# Fitting a helical minibinder to an archaeal nucleotidyltransferase domain protein

The site in question offers a binder plenty of charge and little exposed hydrocarbon. Arginines, lysines, glutamates and small polar residues cover its helices and strands, with only the occasional isoleucine, alanine or tyrosine among them. All those polar groups are comfortable in water, so a binder has to repay the cost of displacing it, through close packing or well-placed polar partners.

The target is an archaeal polymerase beta nucleotidyltransferase domain-containing protein, and the binder is a 71-residue helical miniprotein. Every structure and binding outcome here is a computational prediction, with no measurement behind it.

Target sequence: MSQINYNIFQELEKQDNHIRGLAKALRTNQTTIARKATELEKQNILDYREEGRNKVYFIRKSLESHEYRKIVELYKILEIIKKYPRLRQIIEKVQANEEINLALIFGSYAKMSIDKDSDIDLYLETENKEIKKLIEFSDSKLSIKIGKFDKEMPLIKEIIKSHIIIKGVDRYFELVH

Starting binder sequence: GFEDWSPEELEDFLDFMLVDAVKYGDEELIGMIEAVYPMVGVDDPAEVAAAVEAAEQLYERRRRARARRAQ

This is the structural model for those sequences.
Amino acid sequence: MSQINYNIFQELEKQDNHIRGLAKALRTNQTTIARKATELEKQNILDYREEGRNKVYFIRKSLESHEYRKIVELYKILEIIKKYPRLRQIIEKVQANEEINLALIFGSYAKMSIDKDSDIDLYLETENKEIKKLIEFSDSKLSIKIGKFDKEMPLIKEIIKSHIIIKGVDRYFELVH
Amino acid sequence: GFEDWSPEELEDFLDFMLVDAVKYGDEELIGMIEAVYPMVGVDDPAEVAAAVEAAEQLYERRRRARARRAQ
Repeated sequence: MSQINYNIFQELEKQDNHIRGLAKALRTNQTTIARKATELEKQNILDYREEGRNKVYFIRKSLESHEYRKIVELYKILEIIKKYPRLRQIIEKVQANEEINLALIFGSYAKMSIDKDSDIDLYLETENKEIKKLIEFSDSKLSIKIGKFDKEMPLIKEIIKSHIIIKGVDRYFELVH
Repeated sequence: GFEDWSPEELEDFLDFMLVDAVKYGDEELIGMIEAVYPMVGVDDPAEVAAAVEAAEQLYERRRRARARRAQ
């Protein structure tokens, strides 16, 4: 529970919710959620609407929430390296390559629900097709997809639902806008 | 009264009061509300209703006091 603010934000990215729903999803108590949601509200990141007896929280459309989305994405990098240390060298190599505009982990690694036969699914936006070979040599479990970020493609729709952005966070948000 | 409210309705009301109590830093009210949650759906409905009513009475006193200071 080290970063419950980010986890609250992540839950609200999935759906609007009230404090009891958030408390259940994050396996904590209502007071903890109420305190953190109030802090995020005061920071102009969250807001709520009243539905009957419930205060239903949602992500406010604001400068602060837009920047907070980027922070949450960067936090996910720290979470996945902690859980799967083998990804550190892959992420470093991808980030160091100036020809890669956007890189996203997707699939089972992004969901943090791998089994021993899981591939490391990685999407790259790049003009240089040779980068696939270069990066794949670093780990035999890598499965790299290179292509245009086309929101109508089934693969891209899956990536938008569940991902970890390891390079190009600003570009990602421009593309999904 | 509250004796006829479902556990879900009682929790919704407790949640409603709790968010306000937190917003205004009312630790006494937060503590009262927190004490009621484990009773809901477990204890005798009359005892739960009495606990919810006590929390509601303090909630209303604090709300009225804030309204007077705002004038």

In the starting model, binder helix 1 runs across the site, passing the target's helical residues I19, R20, Q30, A34 and R35, its loop residue R53 and its strand residue K55. Binder helix 2 meets target Q30, T31 and R35. Mutations always refer to the binder, and each trial is compared with the parent sequence, the best design up to that point.

## Trial 1: V19A

V19A brings a large drop in predicted affinity. Binder V19, on helix 1, packs against target I19 and K55, and with alanine in its place the model no longer finds a reliable binding arrangement. Valine's methyl groups presumably cover the isoleucine and the hydrocarbon stem of the lysine, which alanine is too short to do.

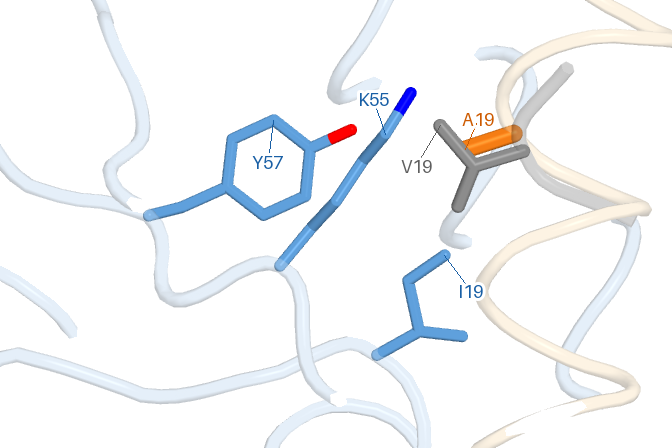
V19A beside target I19, K55 and Y57, with the old side chain gray, the new one orange and target residues blue. Throughout, dashed lines are the polar contacts of just the one model drawn; a bond that most other predictions lack is treated as absent in the text.

## Trial 2: L18Y+V19E

With L18Y+V19E, modelled affinity worsens sharply. In the parent, binder L18 rests on target Q30 and A34, next to binder V19 on target I19 and K55. The variant has no dependable docked structure. Tyrosine may be too bulky for the leucine's place, and glutamate, though it could pair with the lysine, would bring charge against an isoleucine. Either could be responsible.

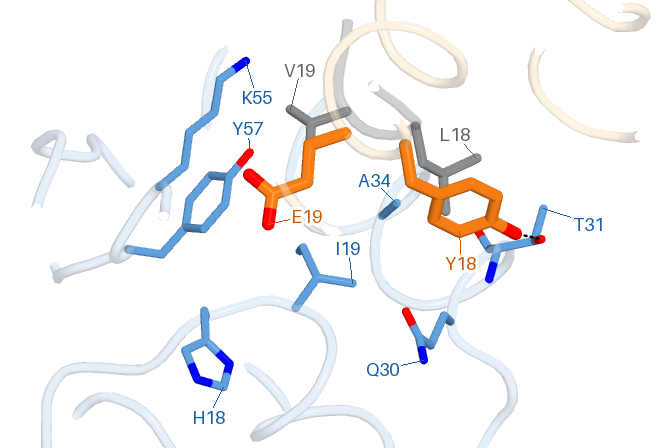
L18Y+V19E with target I19, Q30, A34 and K55.

## Trial 3: L18N+E34Q

As a result of L18N+E34Q, computed affinity decreases steeply. Binder L18 had packed on target Q30 and A34, while binder E34, on helix 2, lay against target T31 and hydrogen-bonded to it. The variant cannot be placed with confidence. Glutamine can still form hydrogen bonds, so I suspect the small, polar asparagine more, but the trial does not separate them.

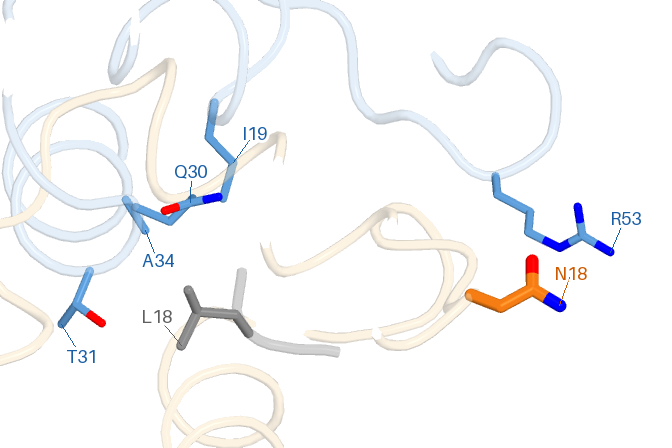
L18N overlaid on the parent's pose, near target Q30, T31 and A34.

## Trial 4: E3A+D44E

E3A+D44E leaves predicted binding about where it was. Both positions lie in binder loops and have no lasting contact with the target before or after. Elsewhere, binder F16 stops packing on target R53, at no evident cost. The parent sequence stays.

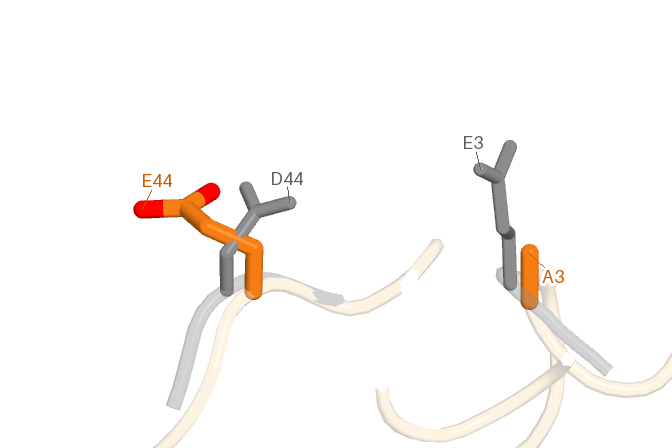
E3A+D44E, with no target residue near enough to draw.

## Trial 5: L18R

For L18R, predicted affinity is much worse. Leucine's fit against target Q30 and A34 gives way to a complex with no well-defined geometry, and this time one mutation accounts for it. Arginine probably puts a long, charged side chain where compact hydrocarbon is needed, and the nearby target R35 may repel it.

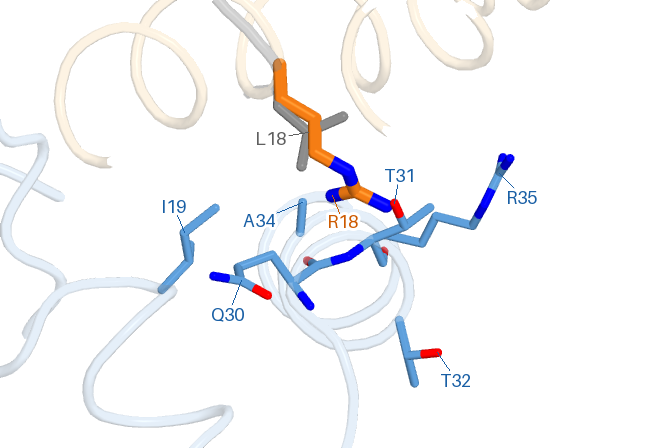
L18R superposed on the parent's pose, with target Q30, T31, A34 and R35.

## Trial 6: D12S+E34K

As a result of D12S+E34K, modelled affinity falls a long way. Binder D12, on helix 1, had formed a salt bridge with target R20, and binder E34 a hydrogen bond with target T31. No convincing complex emerges for the variant. Removing one acid and reversing another plausibly suits this arginine-rich surface poorly, although the share of each is unknown.

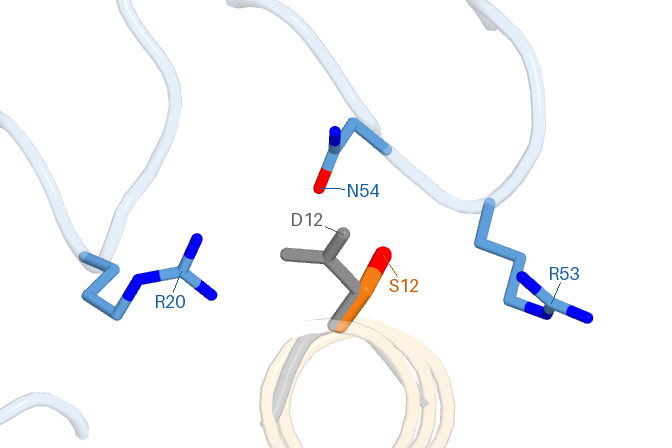
D12S laid onto the parent's pose, with target R20, R53 and N54.

## Trial 7: A55V

A55V is a predicted improvement on the parent. The position is on binder helix 3, and neither alanine nor valine keeps in contact with the target. The changes appear on helix 1: binder E8 now packs on target R20, binder F16 reaches target E50, and binder D15 trades its salt bridge with target R20 for a hydrogen bond to that residue's backbone.

The larger side chain may adjust how the binder's helices sit together, but the contacts do not establish a mechanism. A55V enters the parent sequence.

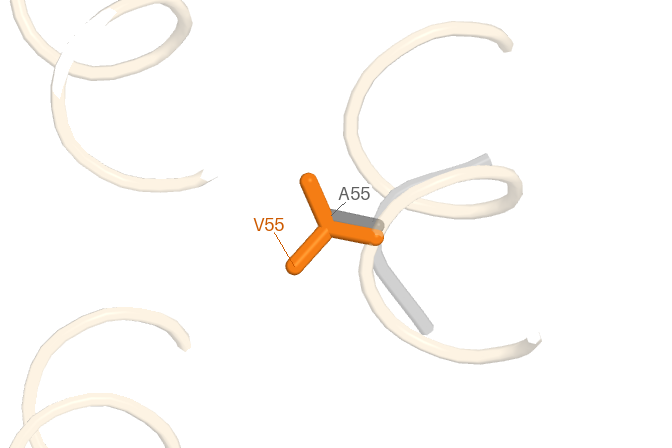
A55V, with no target residue close enough to show.

## Trial 8: D15E+F16K+L18Q+E27K

With D15E+F16K+L18Q+E27K, computed affinity worsens drastically. In the parent, binder D15 meets target I19 and R20, binder F16 lies on target E50, R53 and K55, and binder L18 covers target Q30 and A34. On helix 2, binder E27 pairs with target R35.

The variant finds no settled position. It gives up hydrophobic side chains and puts lysines opposite basic residues, so there are several likely causes and no way to single one out.

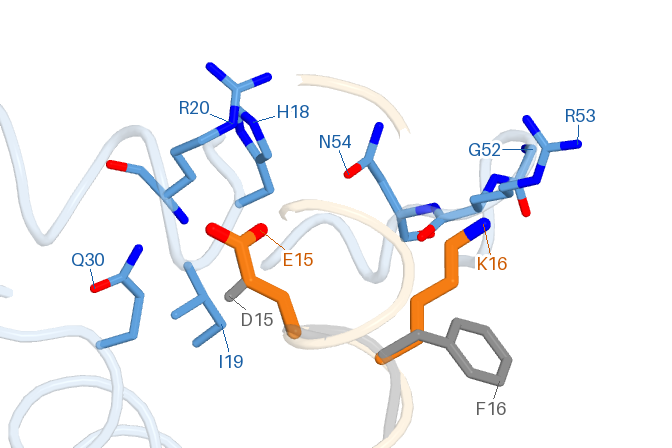
D15E and F16K overlaid on the parent's pose, with target I19, R20, R53 and N54.

## Trial 9: L18N+V19T+E27A+E34H

As a result of L18N+V19T+E27A+E34H, expected affinity decreases greatly. The parent uses binder L18 and V19 to pack on target Q30, A34, I19 and K55, and binder E27 and E34 to bond with target R35 and T31. The variant's placement is too uncertain to assign new contacts. Threonine keeps valine's shape but replaces a methyl with a hydroxyl, which may be costly to bury, though the other mutations obscure its effect.

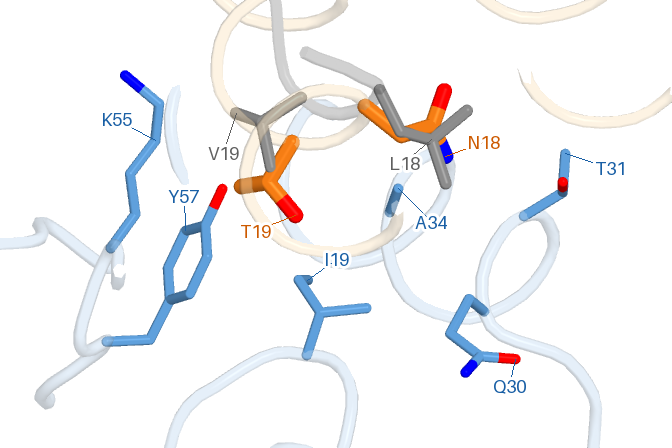
V19T and L18N superposed on the parent's pose, with target I19, Q30, A34 and K55.

## Trial 10: F16W+L18I

F16W+L18I is a step back in predicted binding. Binder W16 packs on target E50, R53 and K55, just as phenylalanine did. Binder I18, however, leaves target Q30 and A34 for T31. The packing of binder E8 and the backbone hydrogen bond from binder D15, both to target R20, also disappear. Of the mutated positions, 18 is the one whose partners change, which makes it a suspect without proving the case.

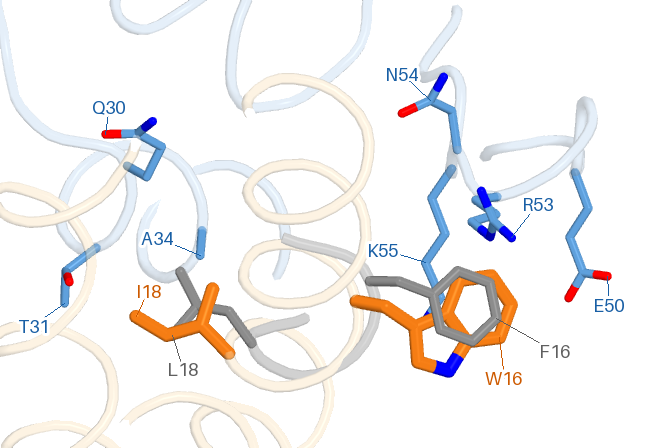
F16W+L18I with target Q30, T31, A34, E50, R53 and K55.

## Trial 11: L18I

With L18I alone, modelled affinity is also worse. The side chain again moves from target Q30 and A34 to T31, so this mutation is enough to cause a predicted loss, and the effect of tryptophan at binder position 16 remains open. Isoleucine is about as large and hydrophobic as leucine but branches closer to the backbone. I infer that shape matters here as well as hydrophobicity.

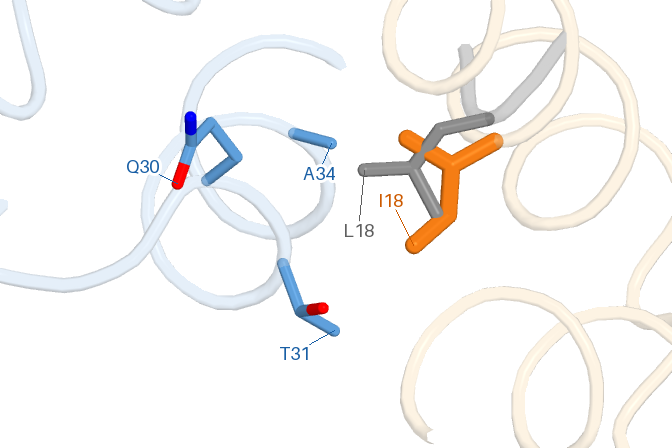
L18I beside target Q30, T31 and A34.

## Trial 12: E11Q+F16Y

As a result of E11Q+F16Y, predicted affinity increases. Binder Q11, on helix 1, packs on target R20 as the glutamate did. Binder Y16 keeps the ring's packing on target E50, R53 and K55 and adds a hydrogen bond to E50. Binder D15 switches from the backbone of target R20 back to a salt bridge, and binder E8 loses contact with that arginine.

A hydroxyl beside a carboxylate is an attractive explanation, but neither mutation is tested alone. Both are carried forward.

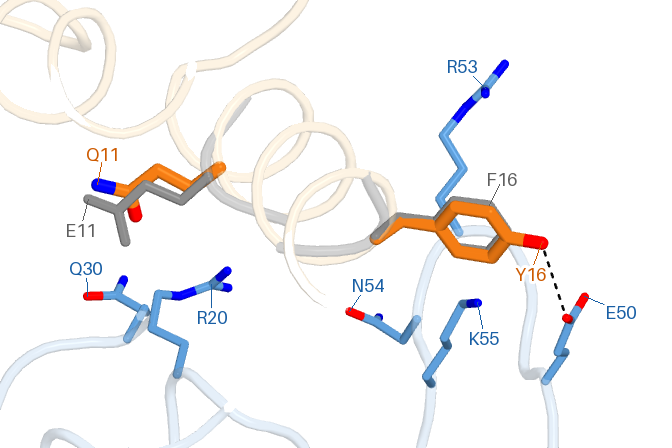
F16Y+E11Q with target R20, E50, R53 and K55.

## Trial 13: K23H+G31A+A50E+E60Q

K23H+G31A+A50E+E60Q makes no appreciable difference to computed binding. Binder K23, on helix 1, only grazes target T38, E41, K42 and Y48, while the histidine variant forms a backbone hydrogen bond with target K42. Binder positions 31, on helix 2, and 50 and 60, on helix 3, stay out of steady contact. The new bond brings no net predicted gain in this combination, and the parent is kept.

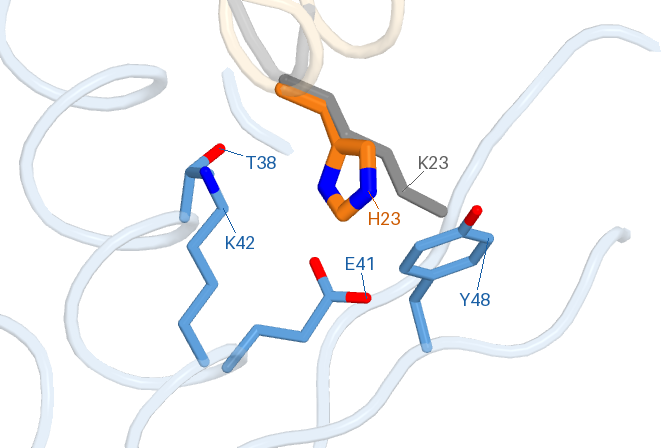
K23H near target T38, E41, K42 and Y48.

## Trial 14: P45A

With P45A, predicted affinity is maintained. Neither residue at this position on binder helix 3 engages the target consistently, and proline's backbone constraint appears dispensable. The mutation is not kept.

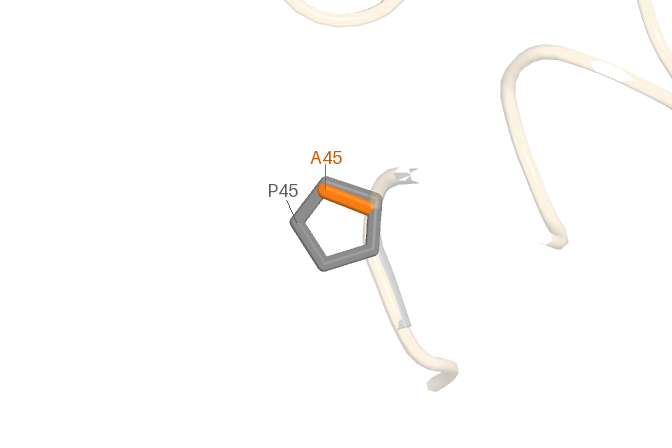
P45A, with no target residue within drawing range.

## Trial 15: D15W+V22K

As a result of D15W+V22K, modelled affinity drops severely. Binder D15 had packed on target I19 and paired with target R20, while binder V22, further along helix 1, sat against target A34, R35 and T38. The variant yields no trustworthy complex. Tryptophan replaces an ion pair with bulk, and lysine brings positive charge toward an arginine, so either could disrupt the fit.

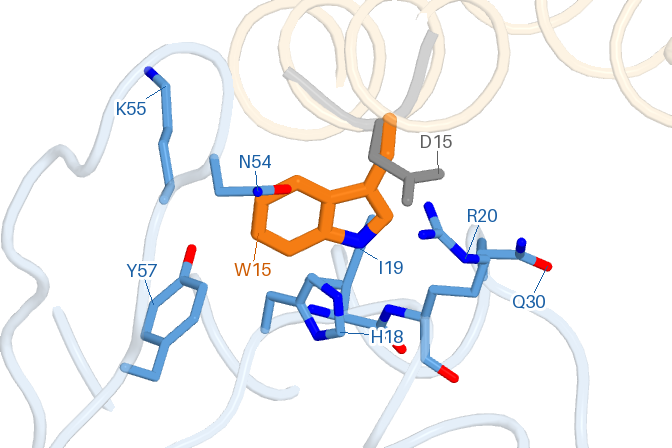
D15W laid onto the parent's pose, with target I19, R20, Q30 and K55.

## Trial 16: F13L

F13L is a regression in predicted affinity. Binder F13, on helix 1, just brushes target R53, and leucine has no persistent target contact. Binder Y16 also loses its packing on target R53, and binder D20 its salt bridge with target K55. The phenylalanine may help position its neighbours in this sequence.

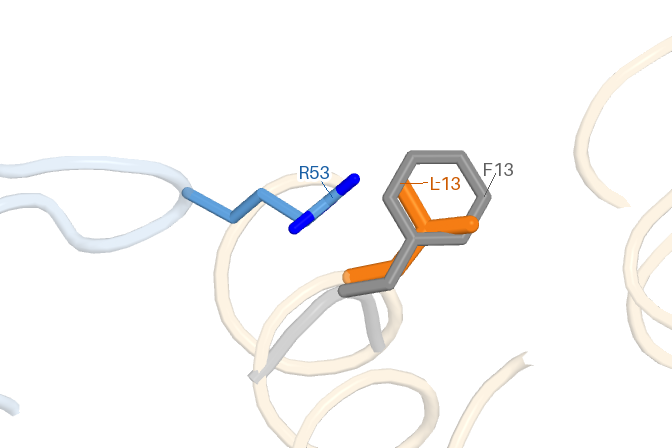
F13L beside target R53.

## Trial 17: F13L+D43A+A54R+A67E

With F13L+D43A+A54R+A67E, predicted affinity improves. Binder L13 again gives up the faint contact with target R53, and binder Y16 again leaves that arginine, but the salt bridge from binder D20 to target K55 survives. Binder position 43, in a loop, and positions 54 and 67, on helix 3, have no steady target contact before or after.

Since F13L alone is unfavorable, the other three together more than offset it, and whatever F13 contributes is replaceable. Their contacts do not explain how, and none can be credited individually. All four are kept.

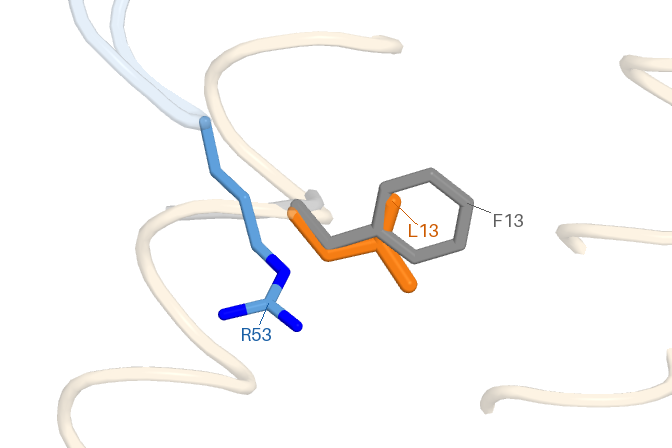
F13L shown with target R53.

## The resulting design

The best design comes from trial 17 and carries E11Q+F13L+F16Y+D43A+A54R+A55V+A67E. It is predicted to bind far better than the starting design, and its interface is modelled with confidence. The final model also shows salt bridges from binder E9 to target R53 and from binder K23 to target E41.

Final binder sequence: GFEDWSPEELQDLLDYMLVDAVKYGDEELIGMIEAVYPMVGVADPAEVAAAVERVEQLYERRRRARERRAQ

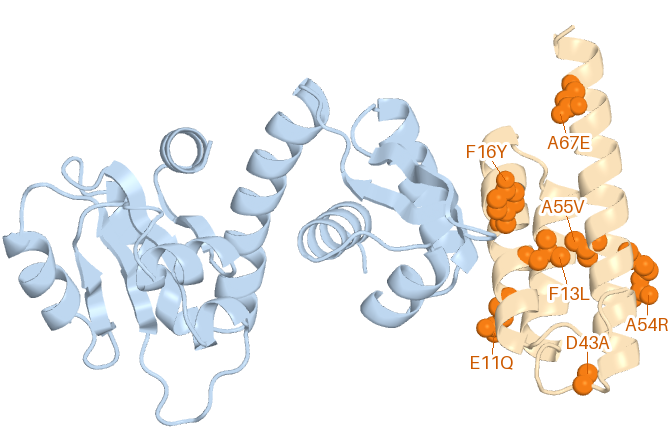
The whole final complex, with the target pale blue, the binder pale orange and side chains that differ from the start as orange spheres.

## What this target wants from a binder

The predictions favor compact hydrophobic side chains along binder helix 1. The firmest evidence is for leucine at position 18, against target Q30, T31 and A34, and valine at 19, against target I19 and K55. Binder V22 extends this patch to target R35 and T38, though it is never changed alone. At binder position 16, the models favor an aromatic ring on target E50 and K55, with tyrosine, introduced alongside Q11, able to hydrogen-bond to the glutamate.

Around that patch, the favored designs keep acids facing the target's bases: binder D12 and D15 at target R20, binder D20 at target K55, and binder E27 at target R35. Binder E34 supplies a hydrogen bond to target T31. The support for these comes from modelled contacts and combined mutations, so their individual worth is less certain.

The predictions argue against shrinking binder position 19, putting charge or even isoleucine at 18, and combinations that strip acids or place lysines opposite the target's basic residues. Mutations away from the interface can be neutral or helpful in these models, and their effect is best judged in the full sequence that carries them.